Recognition of a DUF4326 protein by an antibody Fv

A site built largely from loops poses a mixed chemical problem: charged side chains, nonpolar patches and exposed backbone lie close together, and a binder must compensate for the water it displaces from each. Here the site belongs to a bacterial DUF4326 domain-containing protein, and the binder is an antibody Fv. None of these designs has been made or assayed; all structures and binding outcomes are computed.

Target sequence: MTKPKVLRRGGIGVPRDAIYVGRPTKWGNPYVIGRDGTRKAVIQKYRLWLEGNEDLLAALPDLRGKTLTCWCAPRACHADILLEKANA

Starting design: VH: QVQLQQSGPRLVRPSQTLSLTCAISGDSISNSIAEWSWIRQSPSRGLEWLGRTLYYYRWINDYAVSVKSRITVNPDTSRNQFTLQLNSVTPEDTALYYCARGKLPDYESSWALDYWGQGTLVTVSS VL: QSALTQPASVSGSPGQSITISCTGTSSNLGDDNEVSWYQQHPDKAPKVLLYEVSKRASGVSSRFSGSKSGNTASLTISGLQAEDQADYHCSSVDENLGFVFGGGTKLTVL

Co-folded model of the target and the binder:
């Protein structure tokens, strides 16, 4: 059984059905490292943003079990929050 | 080409509300990779960021701590503009007010206030 | 005073290099903080020069360069020209105050 994970977009081994969750998709983080705080602070801002967004929460099942991609991997980012929430 | 055109009164009396408008051409206020800010400039304080509005699947507003209790920035999608309202002004609010566009990063991670309005000098005086 | 400290003025001769400093704290100019620089000619709105510490905005000459070390950011202008005479402002995000600018530096080209 393969666990869903976050991989770097364009990396080797990314499944064809992986979902890109970076900007400008609805899953992207509107908060910017440096502009809106440190990496940790920006990820926490994204968590609160997601938890307060009814439409995104309703769409989370579309991400369940899928590999998520972004340019941030393997560094921590908002995709980690999406992975957690979608597979909870 | 993005242009920001400001309008609003140049004289406001103490305790009243300062209201300014920034009209956008060449871009949309709901552009999901942009944010829309108000900045002011005075000899004593220099440039001072006041607040922003941006649309990323819904509206996000953030305000500077120093004015947070008195400020509102409102987008107007039908007119492609945004406004500044600063309540309960004092002579210390006398400044040259600018609106500006900032780009939100995509995977290129680029952000700066890249287009500015022409400026509106607002005097707060009785 | 401004959250970021800049010298009030600097001067240089045509052809020389000058550096403008911008000093903050760990809360606004630490390792994870990004810095932008703006040029402002008299009676004009500011124009972005650099962002993300050292990246040049579109159309900005390679004579402008930026760096950050410790809690200090630097703007360096090489091959100084008369049209570089302007005010220069740094900016960053303070963890407590939000988006902040430096007090500004007037550059005079002699």
């Amino acid at each position: 059984m393969t666990k869903p994970k976050v991989l770097r977009r364009g990396g080797i081994g990314v499944p064809r059905d992986a979902i890109y969750v970076g900007r400008p998709t609805k899953w992207g983080n509107p908060y910017v490292i440096g502009r809106d705080g440190t990496r940790k602070a920006v990820i926490q801002k994204y968590r609160l943003w997601l938890e307060g967004n009814e439409d995104l929460l309703a769409a989370l099942p579309d991400l369940r079990g899928k590999t998520l991609t972004c340019w941030c991997a393997p560094r921590a980012c908002h995709a980690d929050i999406l992975l957690e929430k979608a597979n909870a | 080409q993005v242009q920001l055109q400001q309008s609003g009164p140049r004289l406001v009396r103490p305790s009243q509300t300062l209201s300014l408008t920034c009209a956008i051409s060449g871009d949309s206020i709901s552009n999901s990779i942009a944010e829309w800010s108000w900045i002011r400039q005075s000899p004593s304080r220099g440039l001072e960021w006041l607040g922003r509005t941006l649309y990323y699947y819904r509206w996000i507003n953030d305000y500077a701590v120093s004015v947070k209790s008195r400020i509102t920035v409102n987008p107007d999608t039908s007119r492609n503009q945004f406004t500044l309202q600063l309540n309960s002004v004092t002579p210390e609010d006398t400044a040259l007010y600018y609106c500006a566009r900032g780009k939100l990063p995509d995977y290129e991670s680029s952000w700066a206030l890249d287009y500015w309005g022409q400026g509106t000098l607002v005097t707060v005086s009785s | 005073q401004s959250a970021l400290t800049q010298p009030a003025s600097v001067s240089g001769s045509p052809g020389q290099s000058i550096t403008i400093s911008c000093t903050g704290t760990s809360s606004n100019l630490g390792d994870d903080n990004e810095v932008s620089w703006y040029q402002q000619h008299p009676d004009k709105a500011p124009k972005v020069l650099l962002y993300e510490v050292s990246k040049r905005a579109s159309g900005v000459s390679s004579r402008f360069s930026g760096s950050k070390s410790g809690n200090t950011a630097s703007l360096t202008i090489s091959g100084l020209q008369a049209e570089d005479q302007a005010d220069y402002h740094c900016s960053s995000v303070d963890e407590n105050l939000g988006f902040v600018f430096g007090g500004g530096t007037k550059l005079t080209v002699l």

Binder residues carry the prefix VH or VL, and residues without one belong to the target. Numbering is sequential along each chain and follows no antibody scheme.

The first variant combines VH Y107W in CDR-H3 with VL D32I in CDR-L1. The original tyrosine rests against target W71 and the aspartate against T38. Compared with the starting design, its predicted binding is judged far worse. The complex cannot be modelled reliably, so the cause is open: the larger indole may fit poorly, or isoleucine may be unsuited to a polar position.

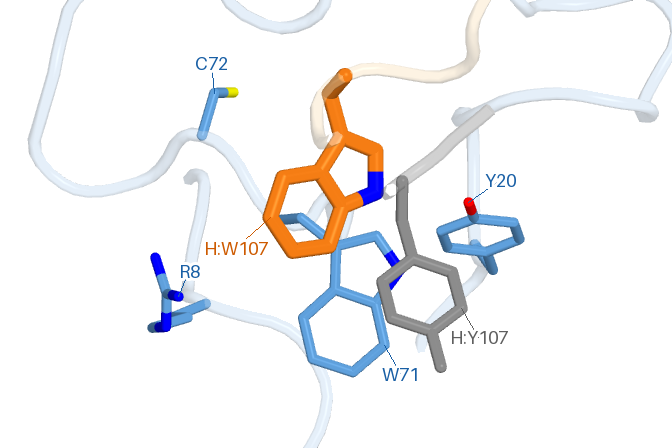
VH Y107W, overlaid on the earlier pose near target R8, Y20, W71 and C72, with the old side chain gray, the new one orange and target residues blue. Dashes in these pictures mark polar contacts in a single prediction; the text follows the consensus of the predictions, so the two can differ.

The next variant pairs VH Y56F in CDR-H2 with VH P105G in CDR-H3. The tyrosine lies against target R23, G28 and P30 and hydrogen-bonds to the T25 backbone, while the proline touches V32 and bonds to R23 through its own backbone. Predicted binding after these substitutions is reduced. No dependable structure emerges, but losing the hydroxyl and loosening the loop are both plausible costs.

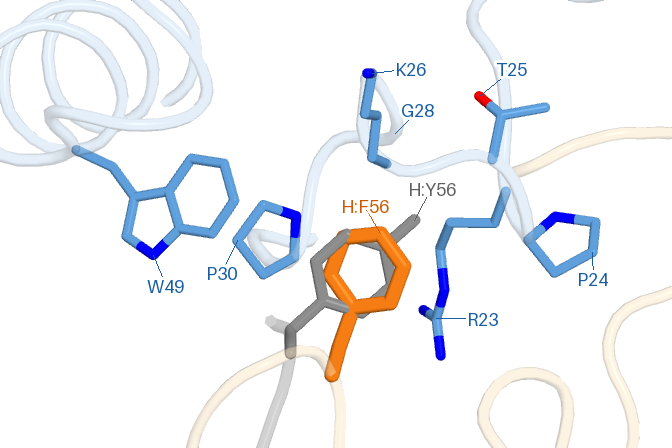
VH Y56F among target R23, T25, G28, P30 and W49.

VH P105N replaces the same proline, this time alongside VH Y57A. That CDR-H2 tyrosine covers target T25 and K26 and hydrogen-bonds to the backbone of P24 and K26. The prediction classes the variant as affinity-reducing. Its geometry is uncertain, although alanine cannot supply the ring's surface and asparagine lacks proline's rigidity.

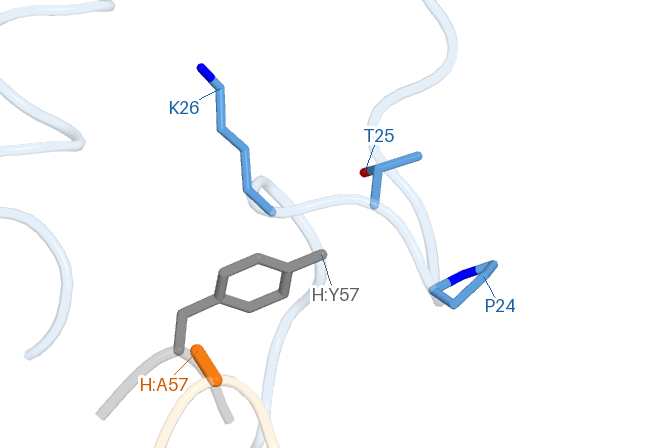
VH Y57A beside target P24, T25 and K26.

Again from the starting design, VH I33L alters a CDR-H1 residue with no consistent target contact, and VH Y107K replaces the tyrosine on W71. Engagement with the target is expected to intensify, and this becomes the best design so far. The leucine reaches R23, and the lysine keeps the W71 contact. Leucine's different branching may improve packing, and lysine can lay its methylenes and charge against an indole, but neither contribution is isolated.

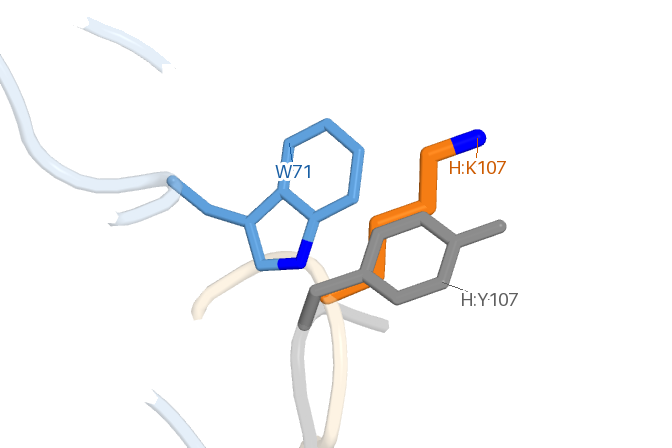
VH Y107K beside target W71.

On this new background, VH Y56F is combined with the reversion VH K107Y. The tyrosine being replaced touches target R23, P24, G28 and P30 and bonds to the T25 backbone; the lysine lies on W71. Against the best design so far, modelled binding is judged worse. Phenylalanine keeps the packing and adds target W49, and the W71 contact persists, but the T25 bond disappears, as does the bond from VH Y57 to P24. Packing may not compensate for these hydrogen bonds, although the reversion could also contribute.

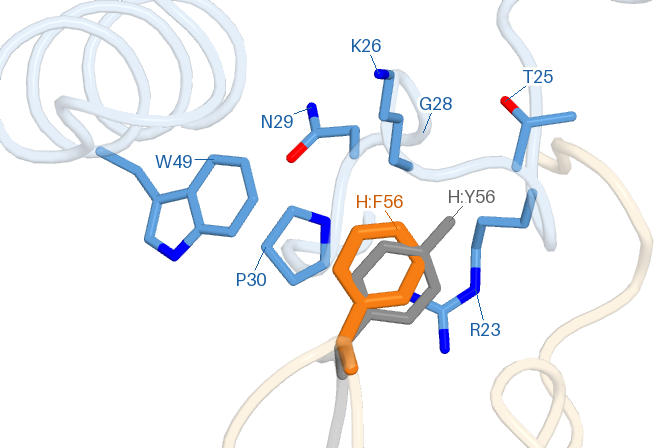
VH Y56F with target R23, T25, K26, G28, P30 and W49.

VL F99S changes a single CDR-L3 residue, a phenylalanine that leans on target R35. Computed binding after the substitution is reduced. Serine only grazes the arginine, while VL V93 gains a contact with G34. The ring probably offers R35 a broad nonpolar surface that a small polar group cannot replace.

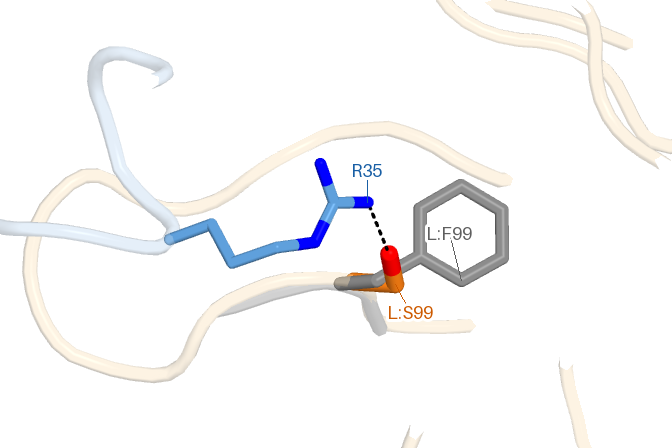
VL F99S near target R35, with the old binder overlaid on the new pose.

VH L33Q and VH W111M replace the leucine on target R23 and a CDR-H3 tryptophan on R35. The pair is classed as affinity-reducing in the prediction. Glutamine shifts to P24, and methionine stays on R35. Elsewhere, VH Y56 reaches target W49, VH R58 bonds to the G52 backbone, and VL D32 trades T38 for a salt bridge with R39. VH E35 loses its packing on R35, and VL E34 its packing on G34. Poorer enclosure of R35 may outweigh the new interactions.

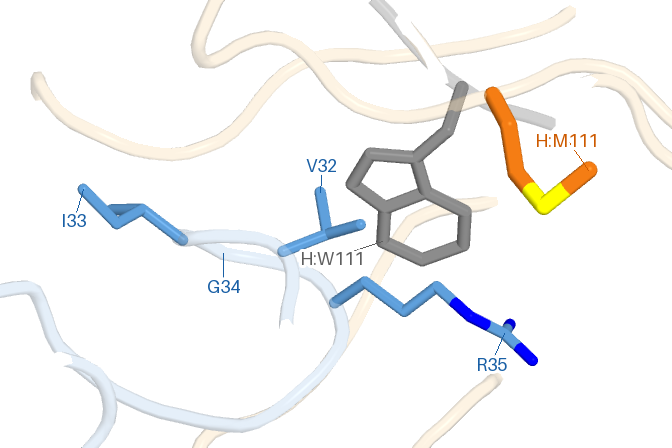
VH W111M beside target V32, I33, G34 and R35.

VH Y57K is tried with VL V93I. The tyrosine holds the target stretch from P24 to K26, and the CDR-L3 valine meets R35, D36 and G37. Engagement is predicted to fade sharply, and no trustworthy arrangement of the complex results. Lysine may be repelled by K26, or the larger isoleucine may crowd the loop around R35.

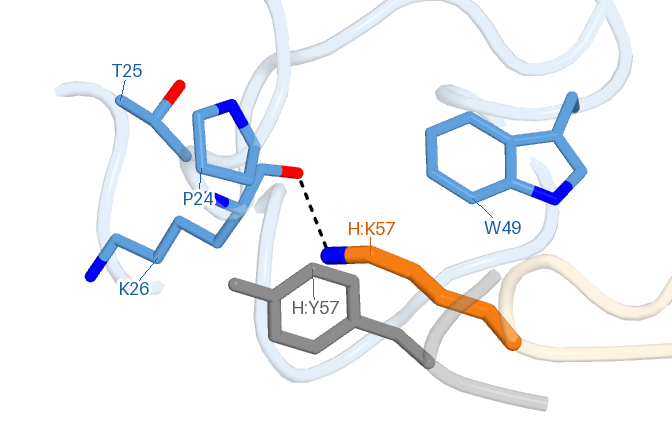
VH Y57K near target P24, T25, K26 and W49.

VH E35D shortens a CDR-H1 glutamate that both lies against target R35 and forms a salt bridge with it. Its partner, VH D106L, replaces a CDR-H3 aspartate whose backbone bonds to Y20. Predicted binding is judged better than that of the best design so far, and both substitutions are carried forward. The shorter acid retains the salt bridge, the leucine settles against R23 in place of the Y20 bond, and VL V93 gains G34. Covering the aliphatic part of R23 while preserving the charge pair is a plausible explanation, though the two effects cannot be separated.

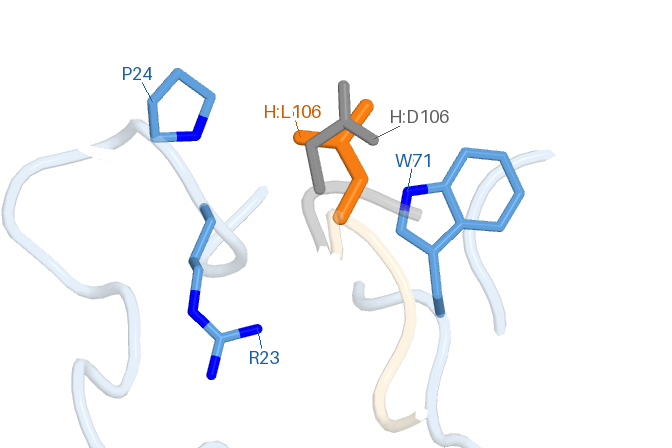
VH D106L near target R23, P24 and W71.

VH S30T adds a methyl group to a CDR-H1 serine that makes no lasting contact with the target. Predicted binding afterward is essentially unchanged, and serine is retained. Although VH R52 gains a contact with R35, the threonine itself stays clear of the target, which probably explains the indifference.

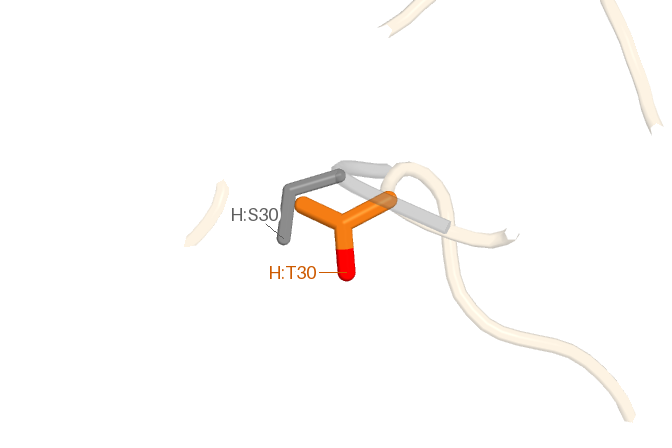
VH S30T, with no target residue close enough to be drawn.

VH Y56I replaces the ring that spans target R23, P24, G28 and P30 and bonds to the T25 backbone. The computed classification is strongly affinity-reducing. The new contacts cannot be assigned with confidence, but isoleucine has neither a flat face nor a hydroxyl. Together with the phenylalanine variants, this suggests that the site uses both features of tyrosine.

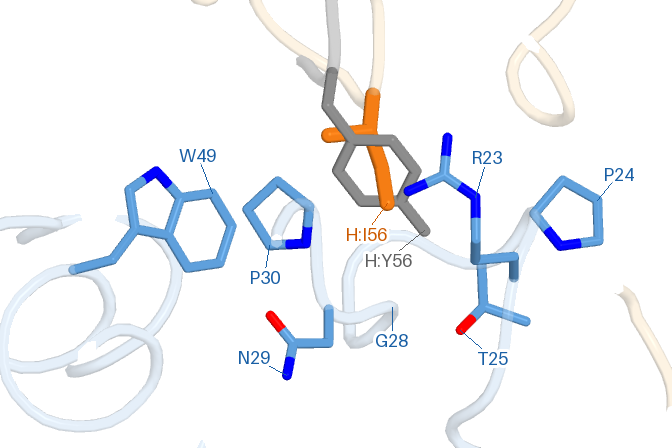
VH Y56I among target R23, P24, T25, G28, P30 and W49.

VH D35Q neutralizes the acid paired with target R35, while VL E34H replaces a CDR-L1 glutamate lying along I33 and G34. The variant's engagement is expected to weaken greatly. Without a reliable model, one can only infer that removing two negative charges near an arginine is unfavorable, or that histidine fits badly.

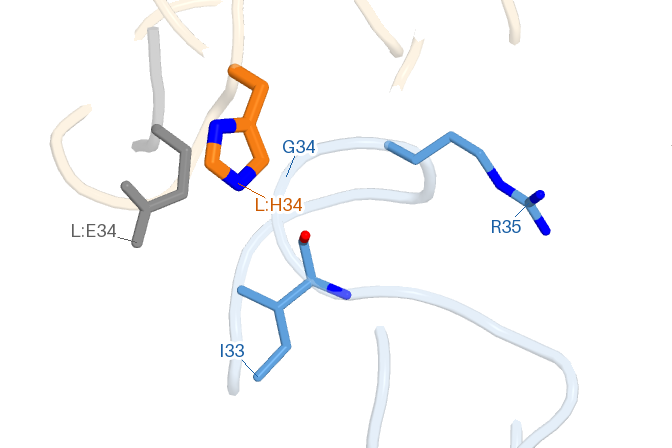
VL E34H beside target I33, G34 and R35.

In CDR-H2, VH R58Y changes an arginine that brushes target W49, G52 and N53, and VH I60T changes an isoleucine resting on P30. Set against the best design so far, its modelled binding is judged far worse. Tyrosine contacts N53, but threonine loses hold of the target and VL V93 leaves G34. Uncovering the nonpolar P30 ring is a likely cost, though the loss of the arginine may also matter.

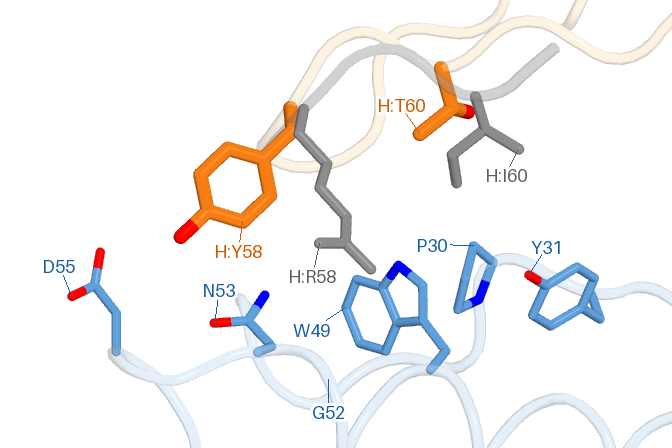
VH R58Y and VH I60T near target P30, W49, G52 and N53.

VL F99Y adds a hydroxyl to the phenylalanine, which now only skims target G34 and R35. Binding after this substitution is predicted to be greatly reduced. The variant has no well-defined placement, and the light original contacts do not explain so large an effect. Since serine also fares poorly, the position may need a nonpolar ring to support the surrounding loops.

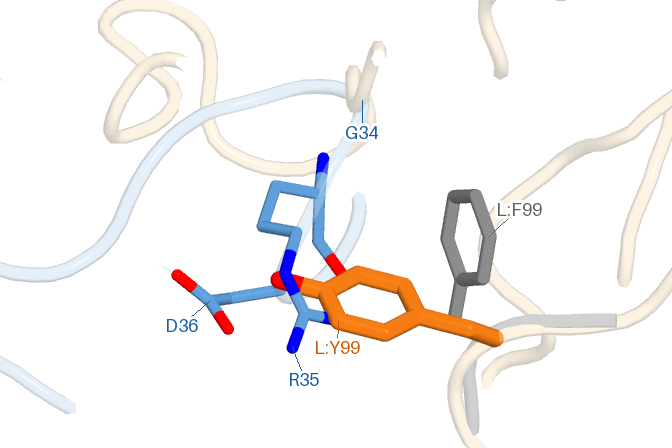
VL F99Y, overlaid on the earlier pose near target G34, R35 and D36.

VH W111E puts an acid in place of the tryptophan that lies across target V32 and R35. The prediction classes it as strongly affinity-reducing. The glutamate makes a backbone hydrogen bond to R35, but the tryptophan's packing is gone and VL E34 loses I33. As the methionine variant also hints, a broad aromatic face seems to suit this position, even more than a charge opposite to the arginine's.

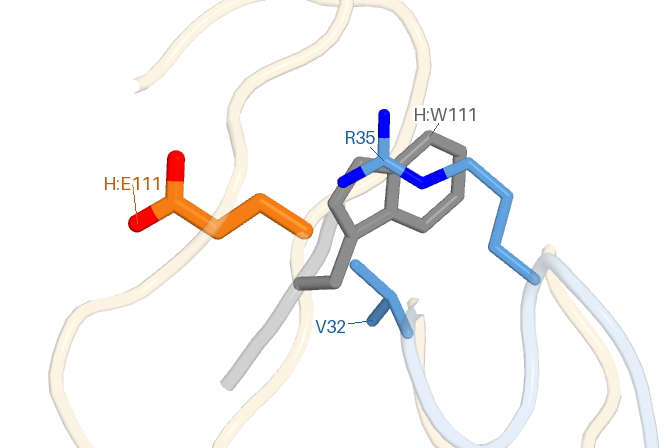
VH W111E beside target V32 and R35.

VH S110G removes the side chain of a CDR-H3 serine with no persistent target contact. Engagement is predicted to intensify greatly, and the substitution is kept. Glycine itself only brushes V32 and I33, but VH E108 now forms a backbone-to-backbone hydrogen bond with I33, the backbone of VH K107 bonds to R23, and VH L33 reaches P24. Glycine's small size and conformational freedom probably let the loop sit closer to the target.

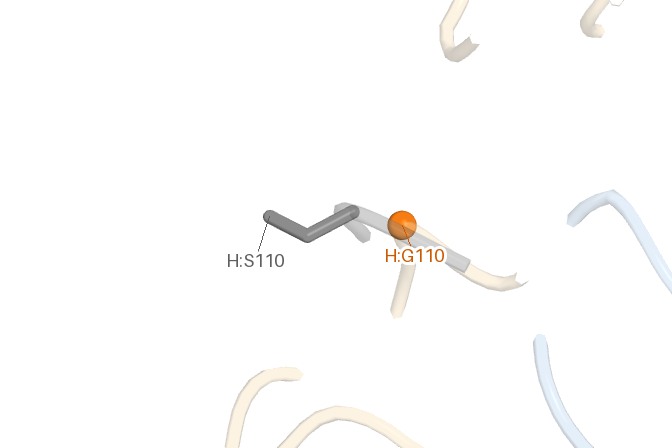
VH S110G, with no target residue near enough to be shown.

This variant is the best overall. It carries VH I33L, VH E35D, VH D106L, VH Y107K and VH S110G with an unchanged VL. Its predicted binding is far better than that of the start, and its interface is modelled with confidence.

Final design: VH: QVQLQQSGPRLVRPSQTLSLTCAISGDSISNSLADWSWIRQSPSRGLEWLGRTLYYYRWINDYAVSVKSRITVNPDTSRNQFTLQLNSVTPEDTALYYCARGKLPLKESGWALDYWGQGTLVTVSS VL: QSALTQPASVSGSPGQSITISCTGTSSNLGDDNEVSWYQQHPDKAPKVLLYEVSKRASGVSSRFSGSKSGNTASLTISGLQAEDQADYHCSSVDENLGFVFGGGTKLTVL

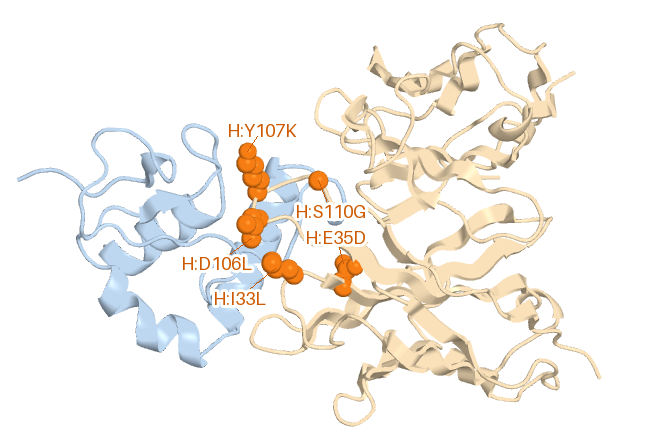
The whole final complex, with the target pale blue, the binder pale orange and side chains that differ from the start as orange spheres.

For the target stretch from R23 to P30, the predictions favor tyrosines at VH 56 and VH 57, which combine packing with hydrogen bonds to the target backbone, flanked by nonpolar VH L33 and VH I60. Around V32 and R35 they favor tryptophan at VH 111 and phenylalanine at VL 99, with acids at VH 35 and VL 34. In CDR-H3 they favor VH P105, VH L106, VH K107 against W71, and especially glycine at VH 110, with which VH E108 bonds to I33 and forms a salt bridge with R39. VH D35, VH L106 and VL F99 are not among the final model's direct contacts, so their roles may be indirect.

Preferences drawn from paired substitutions remain less certain than those from single ones. The clearest things to avoid are an aliphatic replacement for VH Y56, an acid in place of VH W111, and a hydroxyl-bearing side chain at VL 99.